# Antibody contacts on a helical face of ribosomal protein uL29

The chemical problem at this site was to meet two kinds of surface at once. On the helices of large ribosomal subunit protein uL29, from an unclassified Spirochaetota bacterium, isoleucine and leucine side chains lay among positively charged lysines and arginines. An antibody Fv had to cover nonpolar groups while accommodating the charges beside them. All structures and binding effects described here came from prediction, not measurement.

Target sequence: MKAKELIEKKNEELVLEKDKLIKEYRDLRFKKVTSIVENPMRIKLIRKDIARINTILHIRELDKIKNELNK

Starting Fv: VH: QVQLVQSGAEVKKPGASVKVSCKASGYSIDDYIINWVRQATGQGLEWMGGMVPYFGKEGYAQKFQGRVTMTTNTAISTAYMELSSLRSEDTAVYYCVRQDLGGGGVDDDDDDEPWGQGTLVTVSS VL: QSVLTQPPSASGTPGQRVTISCSGSSSIIEDNDVSWYQQLPGTAPKLLIYSDDLRASGVPDRFSGSKSGTSASLAIGGLQSEDEADYYCAALDISSLFAWVFGGGTRLTVL

Predicted starting complex, target first:
């Protein structure tokens, strides 16, 4: 998922997407080698999207704290 | 195809300021972390600060607080780093770096974490 | 006086496996993503590893990253002469906005 798509989501949507990605990651890690061509890039992309979401939520959290202190 | 092209080398006197530009080709800079890192000859990498233009937020290393300003002009996909009150210790190569919000590169037109070619700033009397 | 501590040098012979360490506080290493950079002489650094253990595009699988507790490691298997370079670990400190820190660097010599 592109960074632009994630940046535009609300925090609630990002938490849900992160939770979905964590579940998919867990399932892929326990998959056995089968006839399914497992794309190693999918695991990489999941971890990258989780990291992107964490960064966005962190920036928003710091911004919220800064704004509350300035009130 | 993603390139970061920095402005050319500069020679400055102590007490002056320098403004280094970093123009991105092939993408908008709005949705990425733009970081600035410098390296004096024979020394390690030193982070100076970074920002995400979309959020309009910047963070500076404490060593440079009060001397550094990082800005962008997103209409021309260009980031700027200005360092004031220059000293001889500020002689270094200055790099801009585009970092994905999750770090590193991914497919879908994302490459590695592109670094600019570097801008040598020499501060001498 | 880097917040992240790396050995200043490391060495190996071709074909050997070499490990470069990076240690710091739990708030830096354990709580944050660690990345690794390769810098060849006269060039800009190149990302090798991000998010502790993910290889960047085009990085051979003989490069691997790992993290345990307050220590991160870069391993280079099947050492080659072109691996002679400076290597830096880095971490994003989420306790500050974009506080990105680098280790002091490790000069790897291939004998």

Residues were numbered sequentially along each chain, not by an antibody scheme. Each mutant was built on the current lead, initially the starting Fv, and compared with it. Replacements came in pairs, so their individual effects could only be inferred.

## The nonpolar patch and its margins

The first mutant combined heavy-chain p.Phe55Asn and p.Asp107Asn. Phe55 had rested against target Ile7 and Ile59, while Asp107 only grazed target Leu45. The predicted effect was strongly negative, and no reliable binding arrangement emerged. A small amide was probably a poor substitute for a ring covering nonpolar side chains.

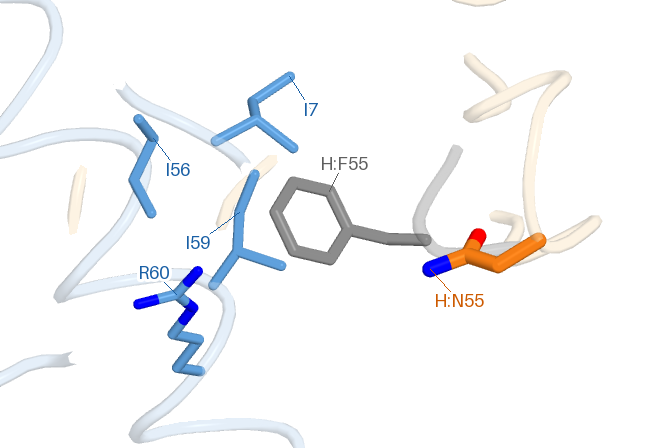
Heavy-chain p.Phe55Asn, laid onto the earlier design's pose near target Ile7 and Ile59, with the old side chain gray, the new one orange and target residues blue. These views use one predicted model apiece and draw its polar contacts as dashes; the text counts only contacts that most of the models share.

Heavy-chain p.Asp31Tyr was paired with light-chain p.Leu97Gly. Asp31 had contacted target Lys4, and Leu97 had lain against target Ile59 and Leu62. This mutant ranked better and became the current lead. Tyr31 reached both target Lys4 and Ile7, whereas Gly97 merely brushed target Leu62. The added aromatic coverage may have outweighed the lost leucine contacts.

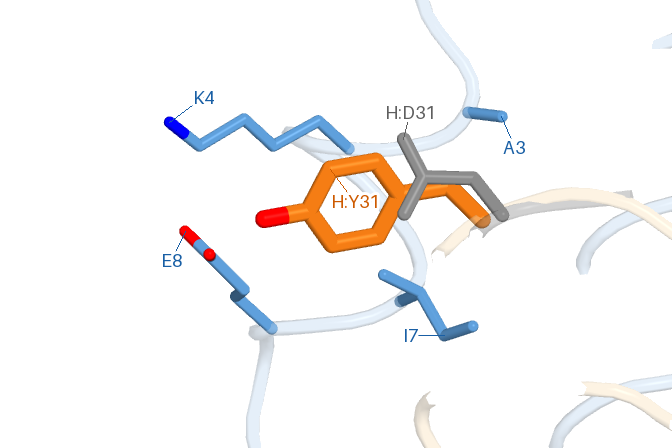
Heavy-chain p.Asp31Tyr beside target Ala3, Lys4, Ile7 and Glu8.

## Around target Arg47 and Lys48

Light-chain p.Ser51Asp and p.Asp53Asn moved a negative charge within CDR-L2. Ser51 had formed a backbone hydrogen bond with target Arg47; Asp53, initially salt-bridged to that arginine, had no steady contact in this lead. The pair was predicted to destabilize the complex. Asp51 kept the hydrogen bond and formed a salt bridge with target Lys48, while Asn53 grazed target Arg47. The new bridge perhaps failed to compensate for removing the charge near the arginine.

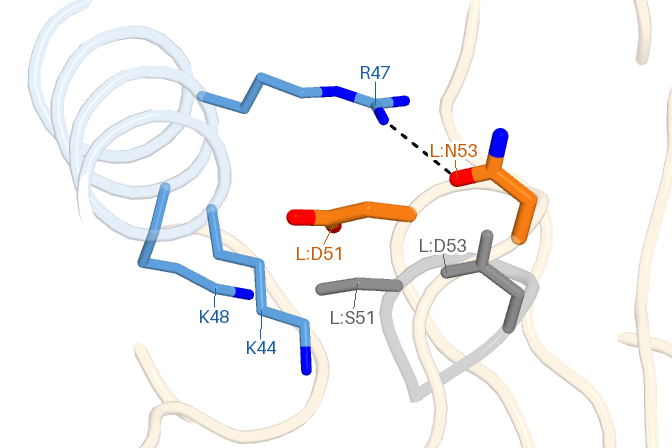
Light-chain p.Ser51Asp and p.Asp53Asn with target Lys44, Arg47 and Lys48.

Next came heavy-chain p.Gly102Ala with light-chain p.Phe98Tyr. Gly102 had skimmed target Lys48, Ala51 and Arg52, and Phe98 had contacted target Ile59. The mutant ranked worse. Ala102 pressed against target Lys48, whose backbone hydrogen bond with heavy-chain Gly105 disappeared. Tyr98 left target Ile59 and only brushed His58 and Leu62. Even a methyl group may have displaced CDR-H3, although the tyrosine could also have been responsible.

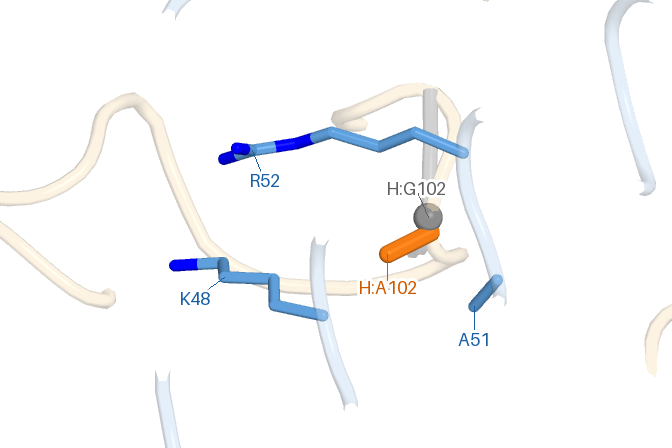
Heavy-chain p.Gly102Ala beside target Lys48, Ala51 and Arg52.

## The heavy-chain loops and light-chain rim

Heavy-chain p.Lys57Val accompanied light-chain p.Asp31Gly. Lys57 had lain against target Asp63, while light-chain Asp31 had no steady partner. The combination was predicted to be advantageous and became the current lead. Val57 contacted target Ile59 as well as Asp63, and Gly31 stayed clear of the target. Light-chain Ile94 lost its backbone hydrogen bond to target His58, and light-chain Phe98 lost its contact with target Ile59. Valine plausibly suited the edge of the nonpolar patch, though the contact changes were mixed.

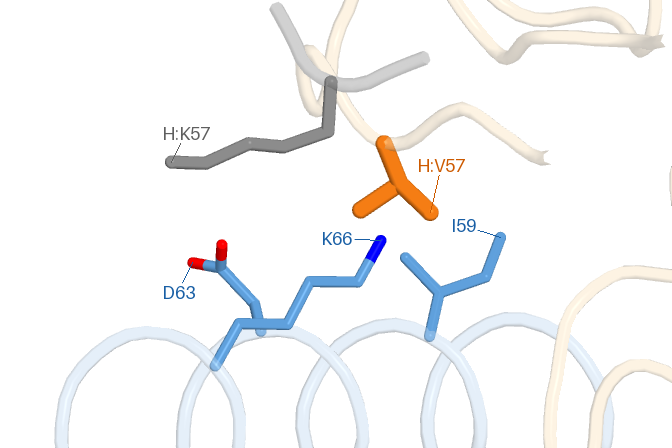
Heavy-chain p.Lys57Val near target Ile59, Asp63 and Lys66.

Heavy-chain p.Tyr31Arg and p.Gly102Ile altered the tyrosine covering target Lys4 and Ile7 and the glycine skimming target Lys48, Ala51 and Arg52. This mutant ranked far worse and could not be placed reliably on the target. Arginine may have been repelled by Lys4, and branched isoleucine may have crowded the helix.

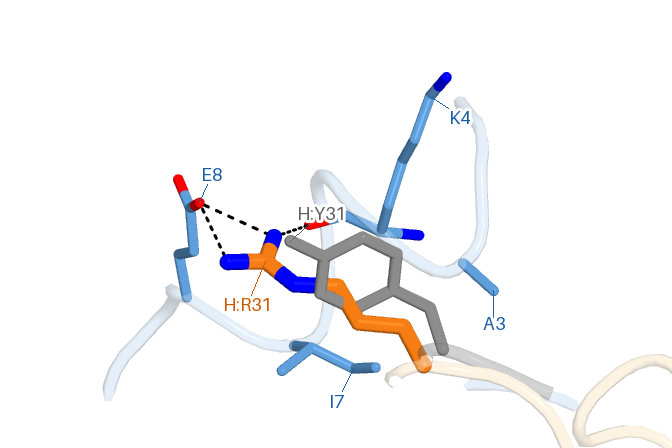
Heavy-chain p.Tyr31Arg with target Ala3, Lys4, Ile7 and Glu8.

The same glycine was changed by heavy-chain p.Gly102Trp, alongside light-chain p.Leu54Ile. Leu54 had rested on target Lys44 and Arg47. The pair was predicted to be severely damaging, leaving the binding geometry uncertain. An indole ring probably could not fit where the loop ran so near the helix, though the altered branching at light-chain position 54 may have contributed.

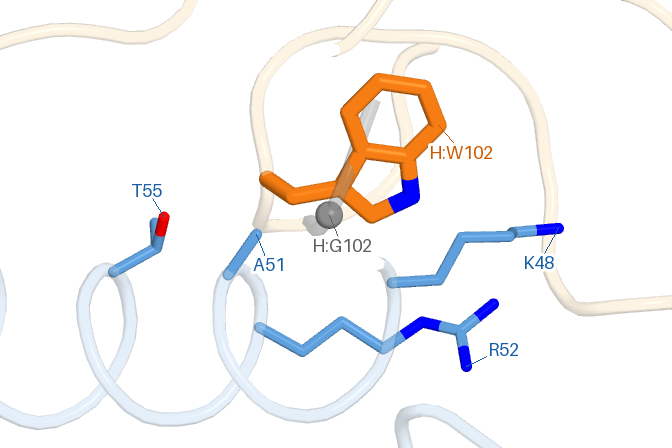
Heavy-chain p.Gly102Trp near target Lys48, Ala51, Arg52 and Thr55.

Heavy-chain p.Ile29Leu was tested with light-chain p.Gly97Ser. Ile29 had made no steady target contact, and Gly97 had brushed target Leu62. The predicted effect was negative. Both new residues behaved like their predecessors, while heavy-chain Asp100 gained a salt bridge to target Lys48 and light-chain Ile94 regained its hydrogen bond to target His58. These contacts did not explain the decline.

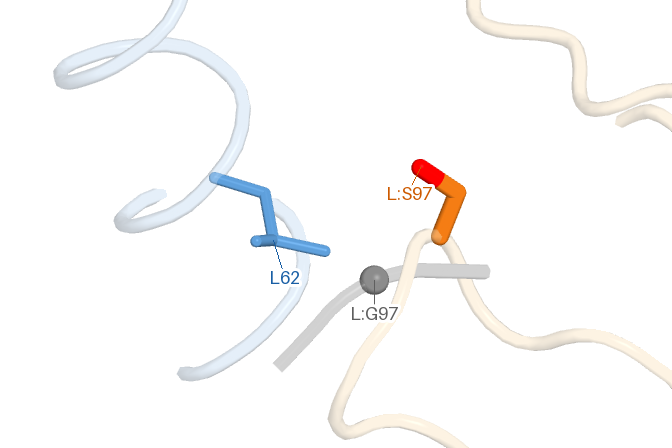
Light-chain p.Gly97Ser beside target Leu62.

Heavy-chain p.Tyr31Ser and p.Gly105Gln replaced the ring on target Lys4 and Ile7 and the glycine hydrogen-bonded to target Lys48. The mutant ranked worse. Gln105 preserved that backbone bond, but Ser31 only grazed the tyrosine's former partners. Heavy-chain Leu101 gained contact with target Ala3; heavy-chain Asp108 left target Leu45, and light-chain Arg55 lost its backbone bond to target Lys44. Serine was probably too small to supply the ring's coverage.

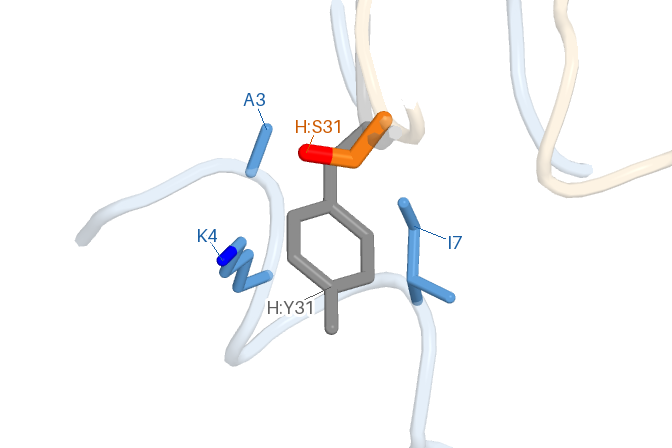
Heavy-chain p.Tyr31Ser with target Ala3, Lys4 and Ile7.

## CDR-H3 and CDR-L2 along the basic helix

Heavy-chain p.Asp100Glu was combined with p.Asp107Trp. Asp100 had contacted target Lys48 and formed a salt bridge with target Arg52, while Asp107 lightly touched Lys48. The replacements were predicted to destabilize the complex severely, and no dependable model of it resulted. The longer glutamate may have misplaced its charge, or tryptophan may have added bulk where an acid suited the basic surface.

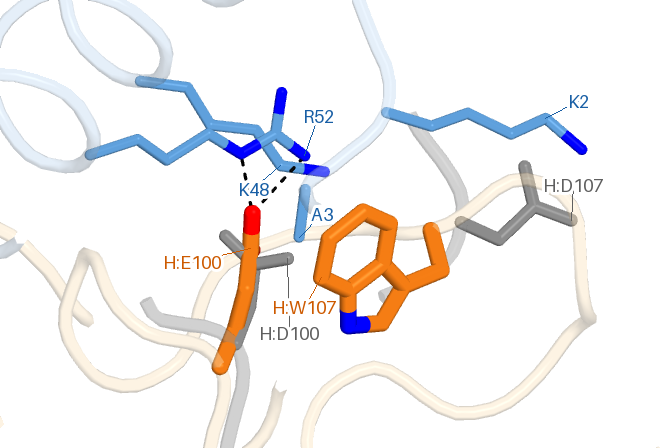
Heavy-chain p.Asp100Glu and p.Asp107Trp with target Lys2, Ala3, Lys48 and Arg52.

Light-chain p.Tyr50Arg and p.Asp53Gln changed a framework tyrosine that grazed target Lys44 and Lys48 and an aspartate that, in this lead, was salt-bridged to target Arg47. They were predicted to be damaging. Neither new residue held a steady contact. Light-chain Leu54 also left target Arg47, light-chain Arg55 lost its bond to target Lys44, and heavy-chain Asp108 left target Leu45. A more positive surface was likely a poor match for this basic stretch.

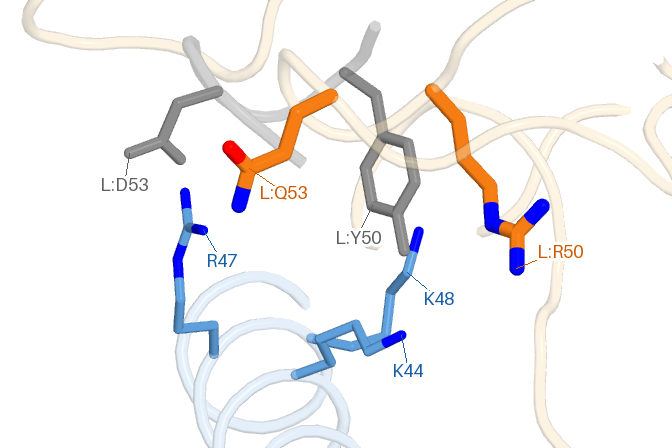
Light-chain p.Tyr50Arg and p.Asp53Gln near target Lys44, Arg47 and Lys48.

Heavy-chain p.Gly102Gln and p.Gly104Gln added side chains to glycines that had both brushed target Lys48, with Gly102 also skimming target Ala51 and Arg52. The mutant ranked far worse and had no trustworthy placement. Polar bulk appeared no more suitable than nonpolar bulk, suggesting that the loop needed clearance or glycine's backbone freedom.

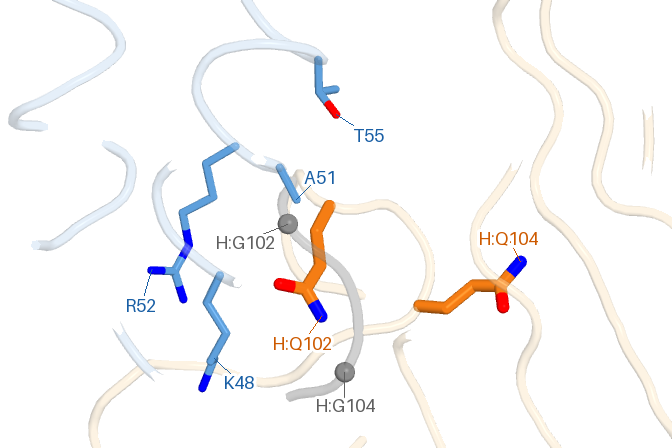
Heavy-chain p.Gly102Gln and p.Gly104Gln with target Lys48, Ala51, Arg52 and Thr55.

## Around target Ile7 and His58

Heavy-chain p.Tyr54Arg was paired with light-chain p.Ser95Glu. Tyr54 had lain against target Ile7, and Ser95 against target His58. The predicted effect was negative. Each new residue barely reached the former partner, although light-chain Tyr50 gained a hydrogen bond to target Lys44 and contact with target Lys48. The flexible, charged side chains probably covered these surfaces less well.

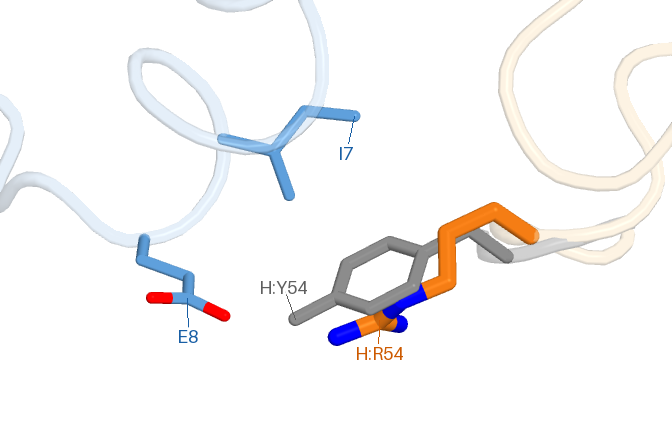
Heavy-chain p.Tyr54Arg beside target Ile7 and Glu8.

Heavy-chain p.Phe55Val and p.Gly102Leu changed the ring spanning target Ile7, Ile59 and Arg60 and the glycine near target Lys48, Ala51 and Arg52. This combination ranked far worse, with no convincing bound arrangement. Valine was nonpolar but perhaps too short to span the patch, and leucine may have crowded CDR-H3.

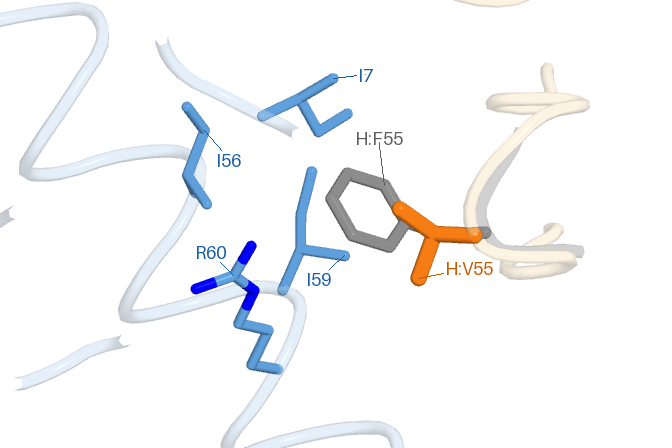
Heavy-chain p.Phe55Val among target Ile7, Ile56, Ile59 and Arg60.

Heavy-chain p.Asp30Glu and light-chain p.Ala56Ser affected residues without steady target contacts. The pair was predicted to stabilize the complex and became the current lead. Neither new side chain engaged the target. Heavy-chain Asp100 settled against target Arg52, but heavy-chain Val57 left target Ile59, and heavy-chain Glu58 approached the like-charged target Asp63. An indirect loop adjustment was possible, but the contacts offered no clear explanation.

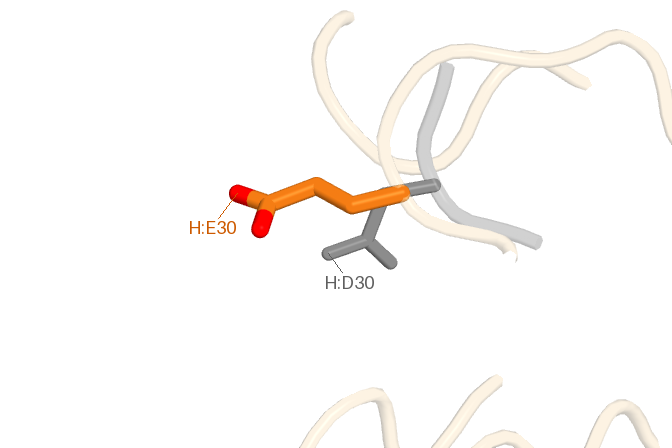
Heavy-chain p.Asp30Glu, with no target residue near enough to be drawn.

Heavy-chain p.Tyr31Asn was tested with light-chain p.Ser95Arg. Tyr31 had covered target Ala3, Lys4 and Ile7, whereas Ser95 had no steady contact in this lead. The mutant ranked worse. Asn31 retained only target Ile7, and Arg95 grazed target His58 and Leu62. Heavy-chain Tyr32 left target Ala3 and heavy-chain Phe55 left target Arg60, although heavy-chain Glu58 moved away from target Asp63. As with serine, reduced coverage at position 31 was the likely cost.

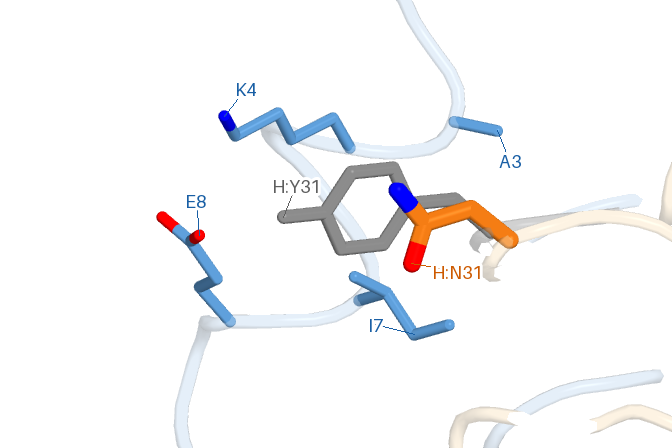
Heavy-chain p.Tyr31Asn with target Ala3, Lys4, Ile7 and Glu8.

## The assembled interface

The best design carried heavy-chain p.Asp30Glu, p.Asp31Tyr and p.Lys57Val with light-chain p.Asp31Gly, p.Ala56Ser and p.Leu97Gly. It ranked far better than the starting Fv, and its interface was predicted with confidence.

Final Fv: VH: QVQLVQSGAEVKKPGASVKVSCKASGYSIEYYIINWVRQATGQGLEWMGGMVPYFGVEGYAQKFQGRVTMTTNTAISTAYMELSSLRSEDTAVYYCVRQDLGGGGVDDDDDDEPWGQGTLVTVSS VL: QSVLTQPPSASGTPGQRVTISCSGSSSIIEGNDVSWYQQLPGTAPKLLIYSDDLRSSGVPDRFSGSKSGTSASLAIGGLQSEDEADYYCAALDISSGFAWVFGGGTRLTVL

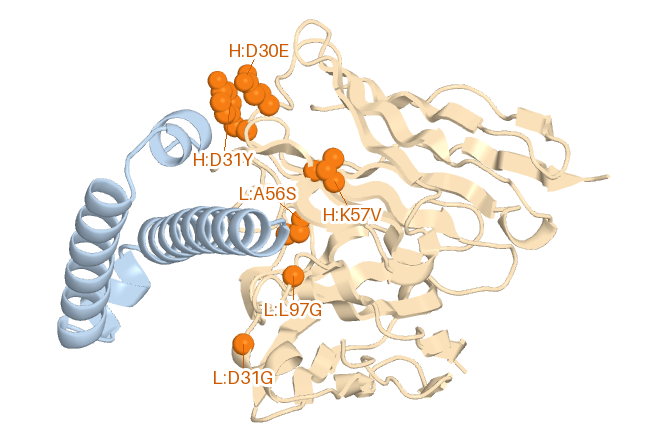
The whole final complex, with the target pale blue, the binder pale orange and side chains differing from the start as orange spheres.

The predictions favored aromatic rings at heavy-chain positions 31, 54 and 55, around target Ile7 and extending toward Ala3, Lys4 and Ile59. Heavy-chain Leu101, never varied, supplied nonpolar contact with target Arg52, Thr55 and Ile56, while light-chain Ile94 met target Thr55 and His58.

Along the basic helix, the favored design placed aspartates opposite the charges: heavy-chain Asp100 and Asp108 at target Arg52, heavy-chain Asp111 at target Lys44, and light-chain Asp53 at target Arg47. Light-chain Leu54 covered target Lys44 and Arg47, and backbone hydrogen bonds from heavy-chain Gly105 and light-chain Ser51 and Arg55 completed this region.

Although no replacement was tested alone, the predictions favored keeping glycine at heavy-chain position 102, where every mutant with a side chain ranked lower. They also argued against exchanging the heavy-chain rings for small or charged residues, and against making the light chain more positive opposite target Lys44, Arg47 and Lys48.